# Shaping a minibinder against a STAND NTPase domain protein

The binder covers a mostly helical surface of the Novel STAND NTPase 1 domain-containing protein from Crocosphaera watsonii. This surface runs from exposed leucines, isoleucines and tryptophans to a patch of acidic and basic residues, with a loop alongside. The 77-residue minibinder lays two helices across it.

Target sequence: MEFAHEILLSSWDELRRWLEEEKEAIILKNYLADETRRWQRLKEAQGESQARNELLKGSRLEQIVGLREANAFKKLGGLSPNENEFVNSSVAWRDQ

Starting binder: LEELVRAALKAAKEAVHEFMKEFFKAREARREREEEEGGDDDDDDDEEDDTRVIRAYELPVEYILVFIVFIAAAASA

Co-folded model of the target and the binder:
């Protein structure tokens, strides 16, 4: 009985922590979808030079890159080709 | 008992992922339809989209909590 109680408490804590981590990926996927559309509209309307100002950068870019490498977005349905293009363009600009 | 709880955890995690996959798929399809119909500049509507993401997250959490309570009750019996 005591060991069963410990297993339930440990399992609850693991699930709670897992959900907090999944919340981050969910929020960033939604953010990425919105920013990708904004970037593409700007690129078409005002050109690639102006669109570069709206590329991802800083810690947000690194969070998204890390989650993509960990396949966290794959479990949520993956990134669209446009979203991957946006992230890849942001990484390329960062590395220059 | 440990095997049962571990299997329940795995099933709960898979259920959350399947739910979120369908949520994002439906959301992308809706946004594609709006672009075809409109072409409007609707950048100010992002606040409603954030609310929907939060609600979608809360719904799986509630389902998971009920499932956890059920497993705990079964283990206590």
């Amino acid at each position: 009985m005591e060991f069963a109680h410990e297993i339930l408490l440990s399992s609850w804590d693991e699930l709670r922590r897992w959900l907090e981590e999944e919340k981050e990926a969910i929020i960033l996927k939604n953010y990425l979808a919105d920013e990708t559309r904004r970037w593409q509209r700007l690129k078409e309307a005002q050109g690639e030079s102006q669109a570069r100002n709206e590329l991802l950068k800083g810690s947000r870019l690194e969070q998204i890159v890390g989650l993509r490498e960990a396949n966290a977005f794959k479990k949520l349905g993956g990134l669209s080709p446009n979203e991957n293009e946006f992230v890849n363009s942001s990484v390329a600009w960062r590395d220059q | 008992l440990e095997e049962l709880v571990r299997a329940a955890l795995k099933a709960a995690k898979e259920a959350v992922h399947e739910f979120m996959k369908e949520f994002f798929k439906a959301r992308e399809a809706r946004r594609e339809r709006e672009e075809e119909e409109g072409g409007d500049d609707d950048d100010d509507d992002d606040e409603e989209d954030d609310t929907r993401v939060i609600r979608a997250y809360e719904l799986p959490v509630e389902y998971i909590l009920v499932f956890i309570v059920f497993i705990a009750a079964a283990a206590s019996a």

All structures and effects on binding described here are computed estimates that no experiment has tested. Each trial alters the reference, meaning the best design so far, and is compared with it. Changes are always in the binder.

## Trial 1: p.Arg31Lys/p.Asp41Gly/p.Asp46Arg/p.Asp49Asn

Binder Arg31 forms a salt bridge with target Asp34, while binder Asp46 and Asp49 sit near that same acid. Binder Asp41 has no stable contact. What happens when all four change?

Result: The variant scores far above the start and becomes the reference. Lys31 keeps the bridge, Arg46 forms another with target Glu35, Asn49 grazes the surface and Gly41 stays clear. Relief of repulsion around target Asp34 probably helps, though no single change can be credited.

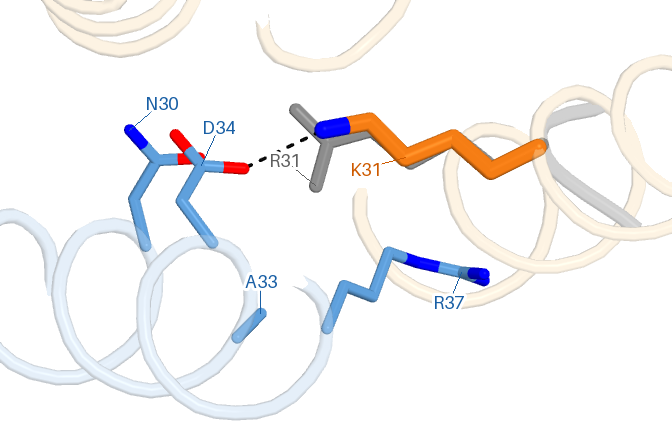
Close-up of p.Arg31Lys, with the old side chain gray, the new one orange and target Asn30, Ala33, Asp34 and Arg37 blue. Dashes in these pictures mark polar contacts in a single prediction; the text follows the consensus of the predictions, so the two can differ.

## Trial 2: p.Asp50Leu

Asp50, in the binder's second helix, hydrogen-bonds to target Asn30 and lies near target Asp34. How does leucine compare?

Result: It scores above the reference and is carried forward. Leu50 rests against target Ile27. Trading a repelled charge for a hydrophobic contact appears to outweigh losing both the hydrogen bond and a salt bridge from binder Glu35 to target Arg37.

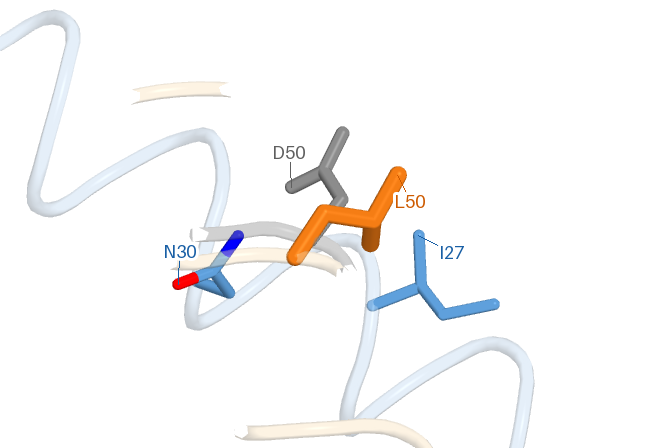
The p.Asp50Leu change beside target Ile27 and Asn30.

## Trial 3: p.Lys13Ser/p.His17Lys/p.Glu28Lys/p.Val61Phe

Binder Lys13 and His17 lie against target Trp18 and bond to its neighbors Glu14 and Glu22, respectively. Binder Glu28 is near target Glu83, and Val61 touches target Leu19. What follows from replacing them?

Result: This design scores far below the reference. Its placement is too uncertain to assign contacts, but disturbing the packing and polar bonds around target Trp18 is a plausible cause.

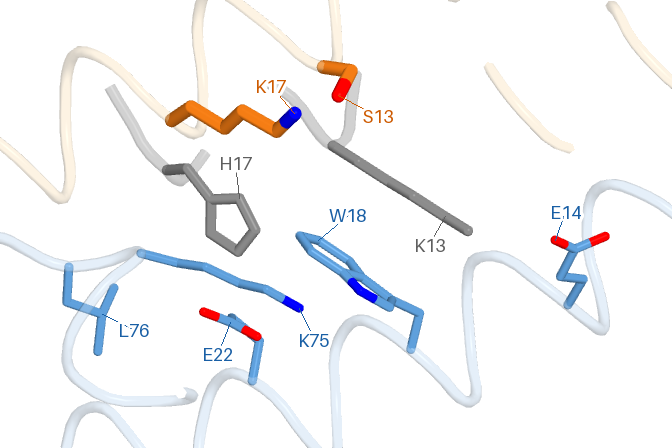
The p.His17Lys/p.Lys13Ser changes overlaid on the earlier pose, near target Glu14, Trp18 and Glu22.

## Trial 4: p.Arg6Gln/p.Glu28Arg/p.Lys31Arg/p.Glu35Phe

Along the binder's first helix, Arg6 has no lasting partner, Glu28 is near target Glu83, and Lys31 contacts target Arg37, which Glu35 brushes. How do these replacements fare?

Result: Together they score below the reference. Arg31 pairs with target Asp34, but Arg28 approaches target Lys29, possibly exchanging one repulsion for another. Gln6 only skims the target, and Phe35 finds no partner.

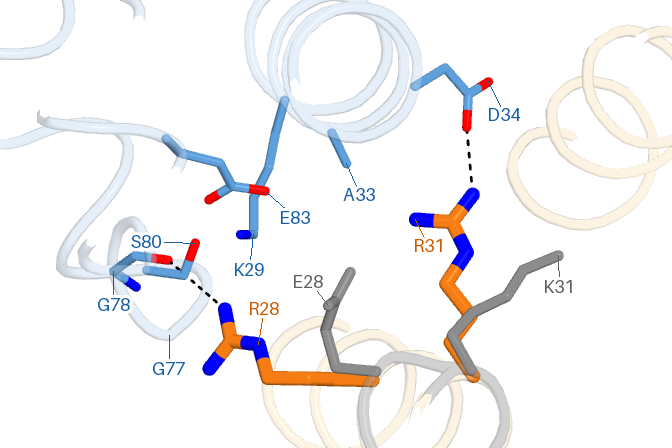
The p.Glu28Arg/p.Lys31Arg changes with target Lys29, Asp34 and Glu83.

## Trial 5: p.Glu2Lys/p.Arg6Gln/p.Leu9Met/p.Arg46Asn

Binder Glu2 touches target Ile7, Leu9 touches target Leu15, and Arg6 is free. Binder Arg46 bridges to target Glu35 and lies along target Asp34 and Arg38. What does this combination do?

Result: It scores far below the reference. Lys2 still meets target Ile7 and Met9 reaches target Ser11 and Glu14, but Gln6 and Asn46 hold no contact. Losing Arg46's reach and charge may account for part of the drop.

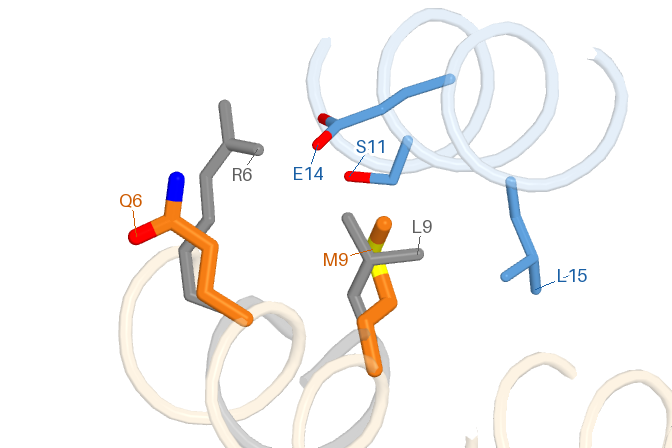
The p.Leu9Met/p.Arg6Gln changes near target Ser11, Glu14 and Leu15.

## Trial 6: p.Phe24Tyr/p.Asn49Lys/p.Ile64Tyr/p.Leu65Glu

Binder Phe24 sits among target Ile26, Lys29 and Leu76. In the binder's second helix, Asn49 hydrogen-bonds to target Asp34, Ile64 grazes target Leu15, and Leu65 meets target Trp12. What if all become more polar?

Result: The variant scores far below the reference and cannot be placed reliably. Polar groups are costly to bury against hydrophobic surfaces, which may matter here, but the four effects cannot be separated.

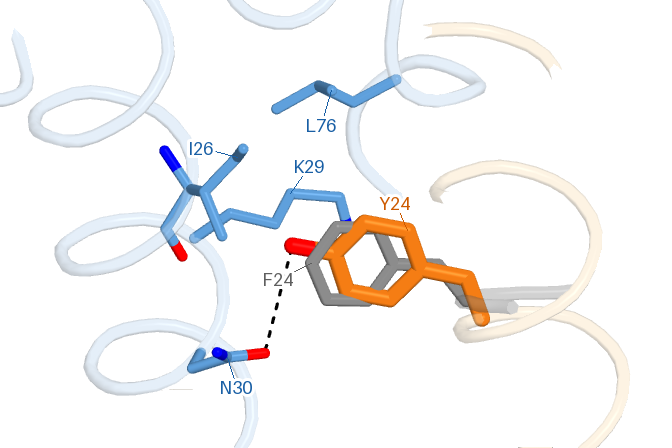
The p.Phe24Tyr change among target Ile26, Lys29, Asn30 and Leu76.

## Trial 7: p.Asp40Glu

Asp40, in the binder's connecting loop, makes no consistent contact with the target. What does lengthening it by one carbon do?

Result: The longer acid scores far below the reference. Glu40 also stays clear of the target. Elsewhere, binder Asn49 loses its hydrogen bond to target Asp34 while other contacts form, so the contacts do not explain so large a drop.

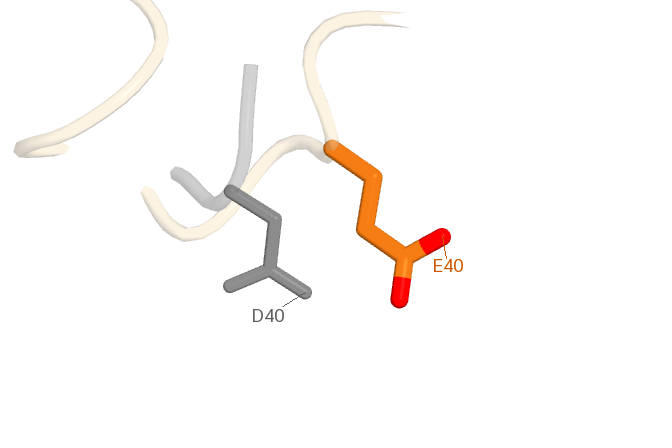
Close-up of p.Asp40Glu, with no target residue near enough to draw.

## Trial 8: p.Val16Phe/p.His17Tyr/p.Lys31Ala/p.Tyr57Glu

Binder Val16 and His17 contact target Trp18, and Lys31 contacts target Arg37. Binder Tyr57 hydrogen-bonds to the backbone of target Leu19 and covers target Leu19, Lys23 and Ile26. How does replacing this set turn out?

Result: The design scores far below the reference, and the binder shifts. Phe16 gains packing and Tyr17 hydrogen-bonds to target Trp18 and Glu22, but Glu57 disengages and binder Arg46 loses its salt bridge. The gains apparently cannot offset those losses.

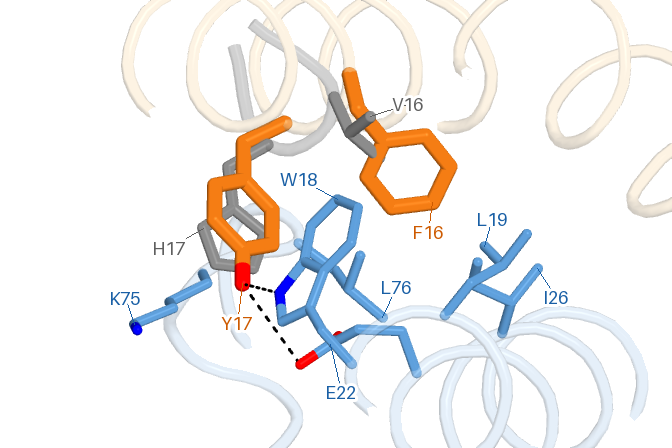
The p.His17Tyr/p.Val16Phe changes with target Trp18, Leu19, Glu22 and Ile26.

## Trial 9: p.Leu1Met/p.Arg6Gln/p.Leu50Tyr/p.Val61Glu

Binder Leu1, Leu50 and Val61 rest on target Ala4, Ile27 and Leu19, respectively, while binder Arg6 is unengaged. What comes of changing them together?

Result: Scoring far below the reference, this binder also shifts position. Met1 and Gln6 make only glancing contact, Tyr50 makes no stable one, and Glu61 leaves target Leu19 to brush target Lys23. Those hydrophobic spots probably suit aliphatic side chains better than a bulky ring or an acid.

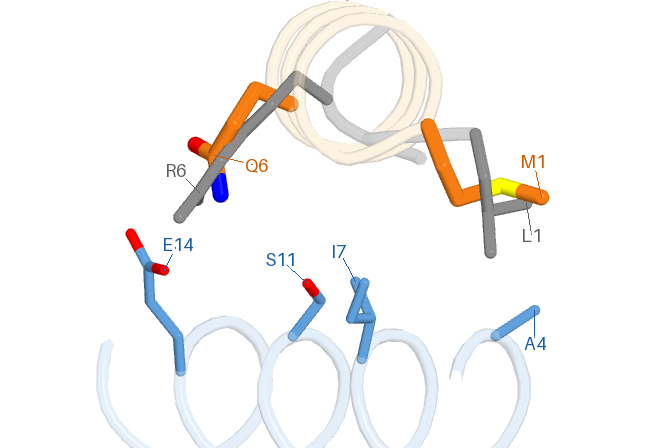
The p.Leu1Met/p.Arg6Gln changes near target Ala4, Ile7, Ser11 and Glu14.

## Trial 10: p.Leu1Ile/p.Glu2Arg/p.Leu9Ile/p.Leu65Arg

Binder Leu1, Glu2, Leu9 and Leu65 touch target Ala4, Ile7, Leu15 and Trp12, respectively. What happens when this end of the interface changes?

Result: The variant scores above the reference and replaces it. Arg2 contacts target Ile7, which Ile1 grazes, Ile9 meets target Ser11, and Arg65 has no stable partner. Binder Ile68 now covers target Trp12, and the backbone of binder Gly41 hydrogen-bonds to target Arg41. These gains may compensate for lost packing, but the contacts offer no clear explanation.

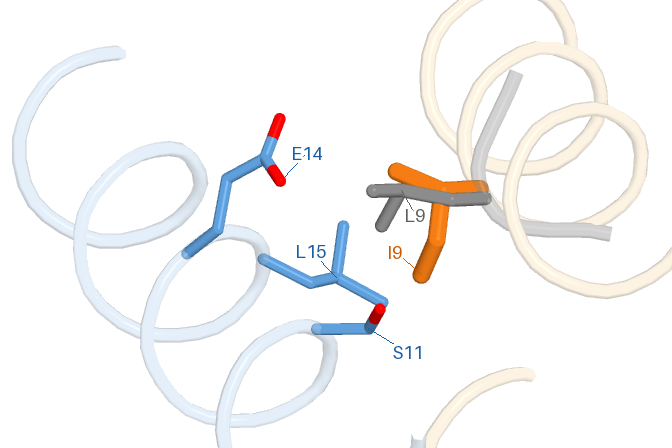
The p.Leu9Ile change beside target Ser11, Glu14 and Leu15.

## Trial 11: p.Lys21Tyr/p.Asp40Trp/p.Leu50Ser/p.Val53Lys

Binder Lys21 lies against the target loop at Leu76 and Gly77. Further along the binder, Asp40 skims target Arg41, Leu50 meets target Ile27, and Val53 meets target Asn30. How do their replacements compare?

Result: They score far below the reference, leaving no dependable bound arrangement. Serine may be too small and polar to cover target Ile27, though the added rings or the new charge could equally be responsible.

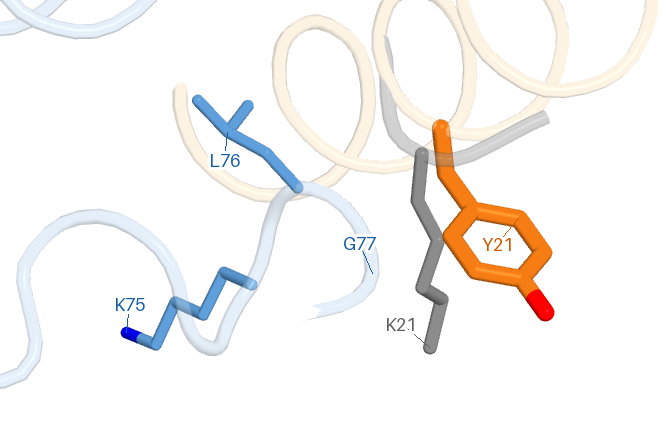
The p.Lys21Tyr change next to target Lys75, Leu76 and Gly77.

## Trial 12: p.Lys13Phe/p.His17Tyr/p.Lys21Trp/p.Tyr57Leu

Binder Lys13 bonds to target Glu14, His17 to target Glu22, and Tyr57 to the backbone of target Leu19, while binder Lys21 touches the target loop. What do large rings on the first helix and leucine on the second do?

Result: The combination scores far below the reference, and its position on the target is uncertain. Added hydrophobic bulk seems a poor substitute for these specific polar bonds.

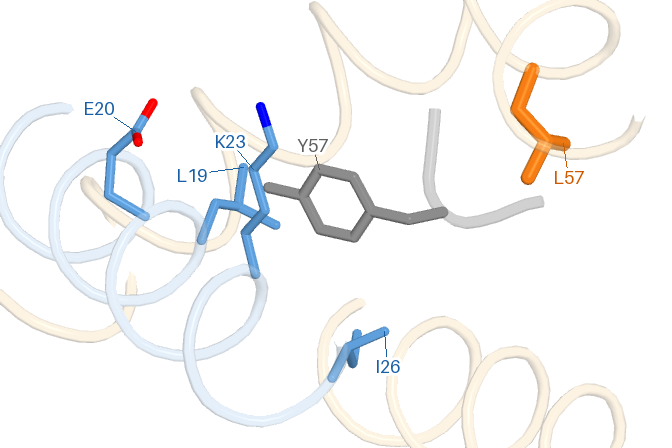
The p.Tyr57Leu change overlaid on the earlier pose, with target Leu19, Glu20, Lys23 and Ile26.

## Trial 13: p.Phe24Leu

The ring of binder Phe24 spans target Ile26, Lys29, Asn30 and Leu76. How does a smaller hydrophobic side chain fare?

Result: Leucine scores far below phenylalanine. It retains only the contact with target Lys29, and binder Asn49 loses its hold on target Asp34. This lone change suggests that the site needs a ring's breadth to span the target's helix and loop, and that hydrophobicity alone is insufficient.

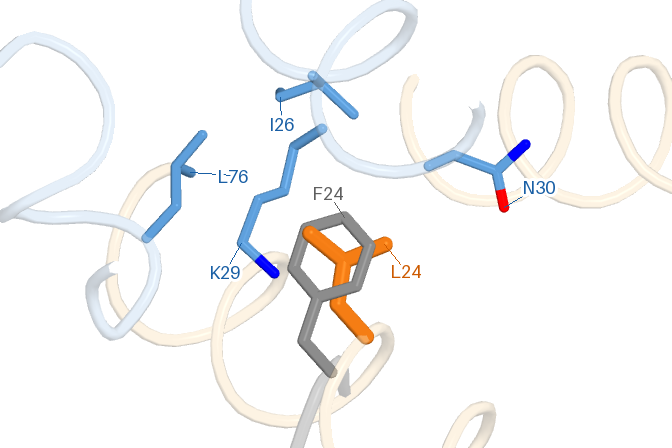
The p.Phe24Leu change among target Ile26, Lys29, Asn30 and Leu76.

## Trial 14: p.His17Ser

Binder His17 nestles among target Trp18, Glu22 and Lys75, hydrogen-bonding to the glutamate. What happens with serine, which is also polar?

Result: This change alone scores far below the reference. Ser17 scarcely reaches those residues, and binder Gly41 loses its backbone bond. Serine is probably too short to supply either histidine's packing or its hydrogen bond.

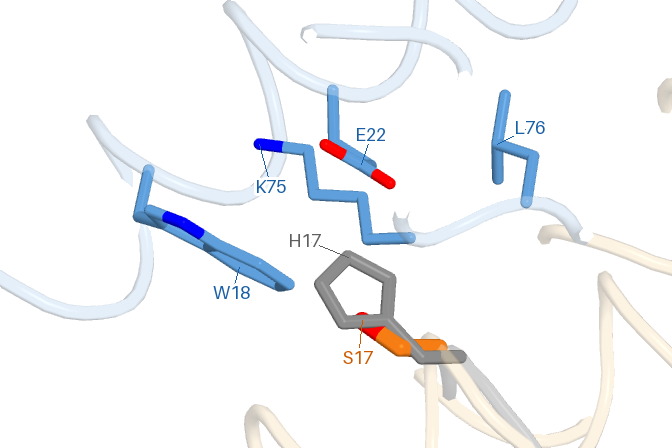
The p.His17Ser change with target Trp18, Glu22, Lys75 and Leu76.

## Trial 15: p.Arg2Glu/p.Ala12Gly/p.Gly41Gln/p.Leu50Arg

Binder Arg2, Ala12 and Leu50 touch target Ile7, Leu15 and Ile27, respectively, and binder Gly41 bonds through its backbone to target Arg41. Where does this variant land?

Result: It scores far below the reference. Glu2 still meets target Ile7, but Gly12 loses contact, and Gln41 and Arg50 only brush the surface. Lost packing and the missing backbone bond are likely costs, and glycine may also loosen the first helix.

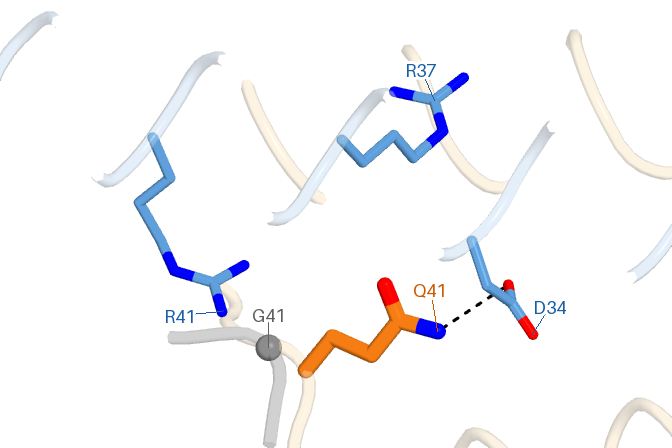
The p.Gly41Gln change near target Asp34, Arg37 and Arg41.

## Trial 16: p.Arg27Asn/p.Glu35Gln/p.Tyr57Leu/p.Ile71Met

Binder Arg27 hydrogen-bonds to target Asn30, and Tyr57 to the backbone of target Leu19. Binder Glu35 and Ile71 graze target Arg37 and Leu8, respectively. What is the effect of replacing them?

Result: The design scores far below the reference. Gln35 hydrogen-bonds to target Arg37, but Asn27 hardly reaches target Asn30 and Met71 is unengaged. Leu57 touches target Leu19 but lacks a hydroxyl to bond with its backbone. Every variant lacking Tyr57 falls steeply, suggesting that it matters, although none changes it alone.

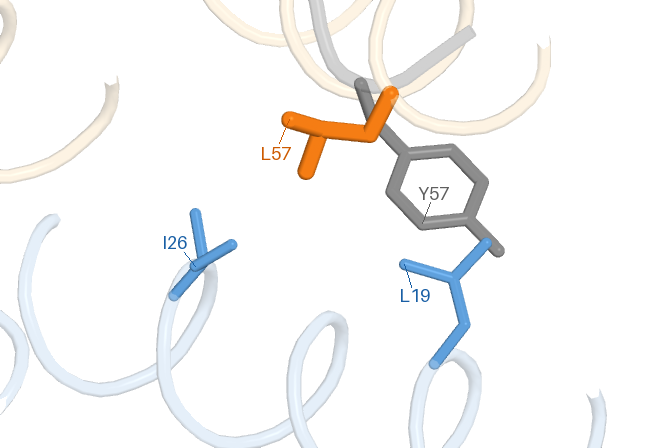
The p.Tyr57Leu change beside target Leu19 and Ile26, with the old binder overlaid on the new pose.

## What does this target want from a binder?

The best design comes from trial 10, retains the changes of trials 1 and 2, and scores far above the start with a confidently predicted interface.

Final binder: IRELVRAAIKAAKEAVHEFMKEFFKAREARKEREEEEGGDGDDDDREENLTRVIRAYELPVEYIRVFIVFIAAAASA

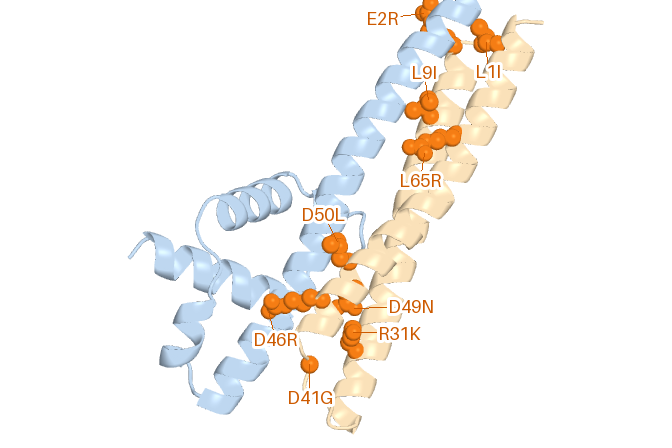
The final complex, with the target pale blue, the binder pale orange and side chains that differ from the start as orange spheres.

On the binder's first helix, the predictions favor histidine at 17, to pack against target Trp18 and bond to target Glu22, and phenylalanine at 24, to span target Ile26 and Leu76. Single changes support both, along with leucine over aspartate at binder position 50, facing target Ile27.

Combined changes give weaker support for binder Lys13 opposite target Glu14, and for binder Tyr57 and Val61 at target Leu19. Near target Asp34 and Glu35, the predictions favor a long basic side chain at binder position 46 and a neutral amide at 49, with glycine at loop position 41.

They disfavor acids crowded around target Asp34, smaller side chains at binder positions 17 and 24, and bulk added at the expense of existing polar bonds. Even the conservative p.Asp40Glu is disfavored, so a loop position without contacts should not be assumed free to vary.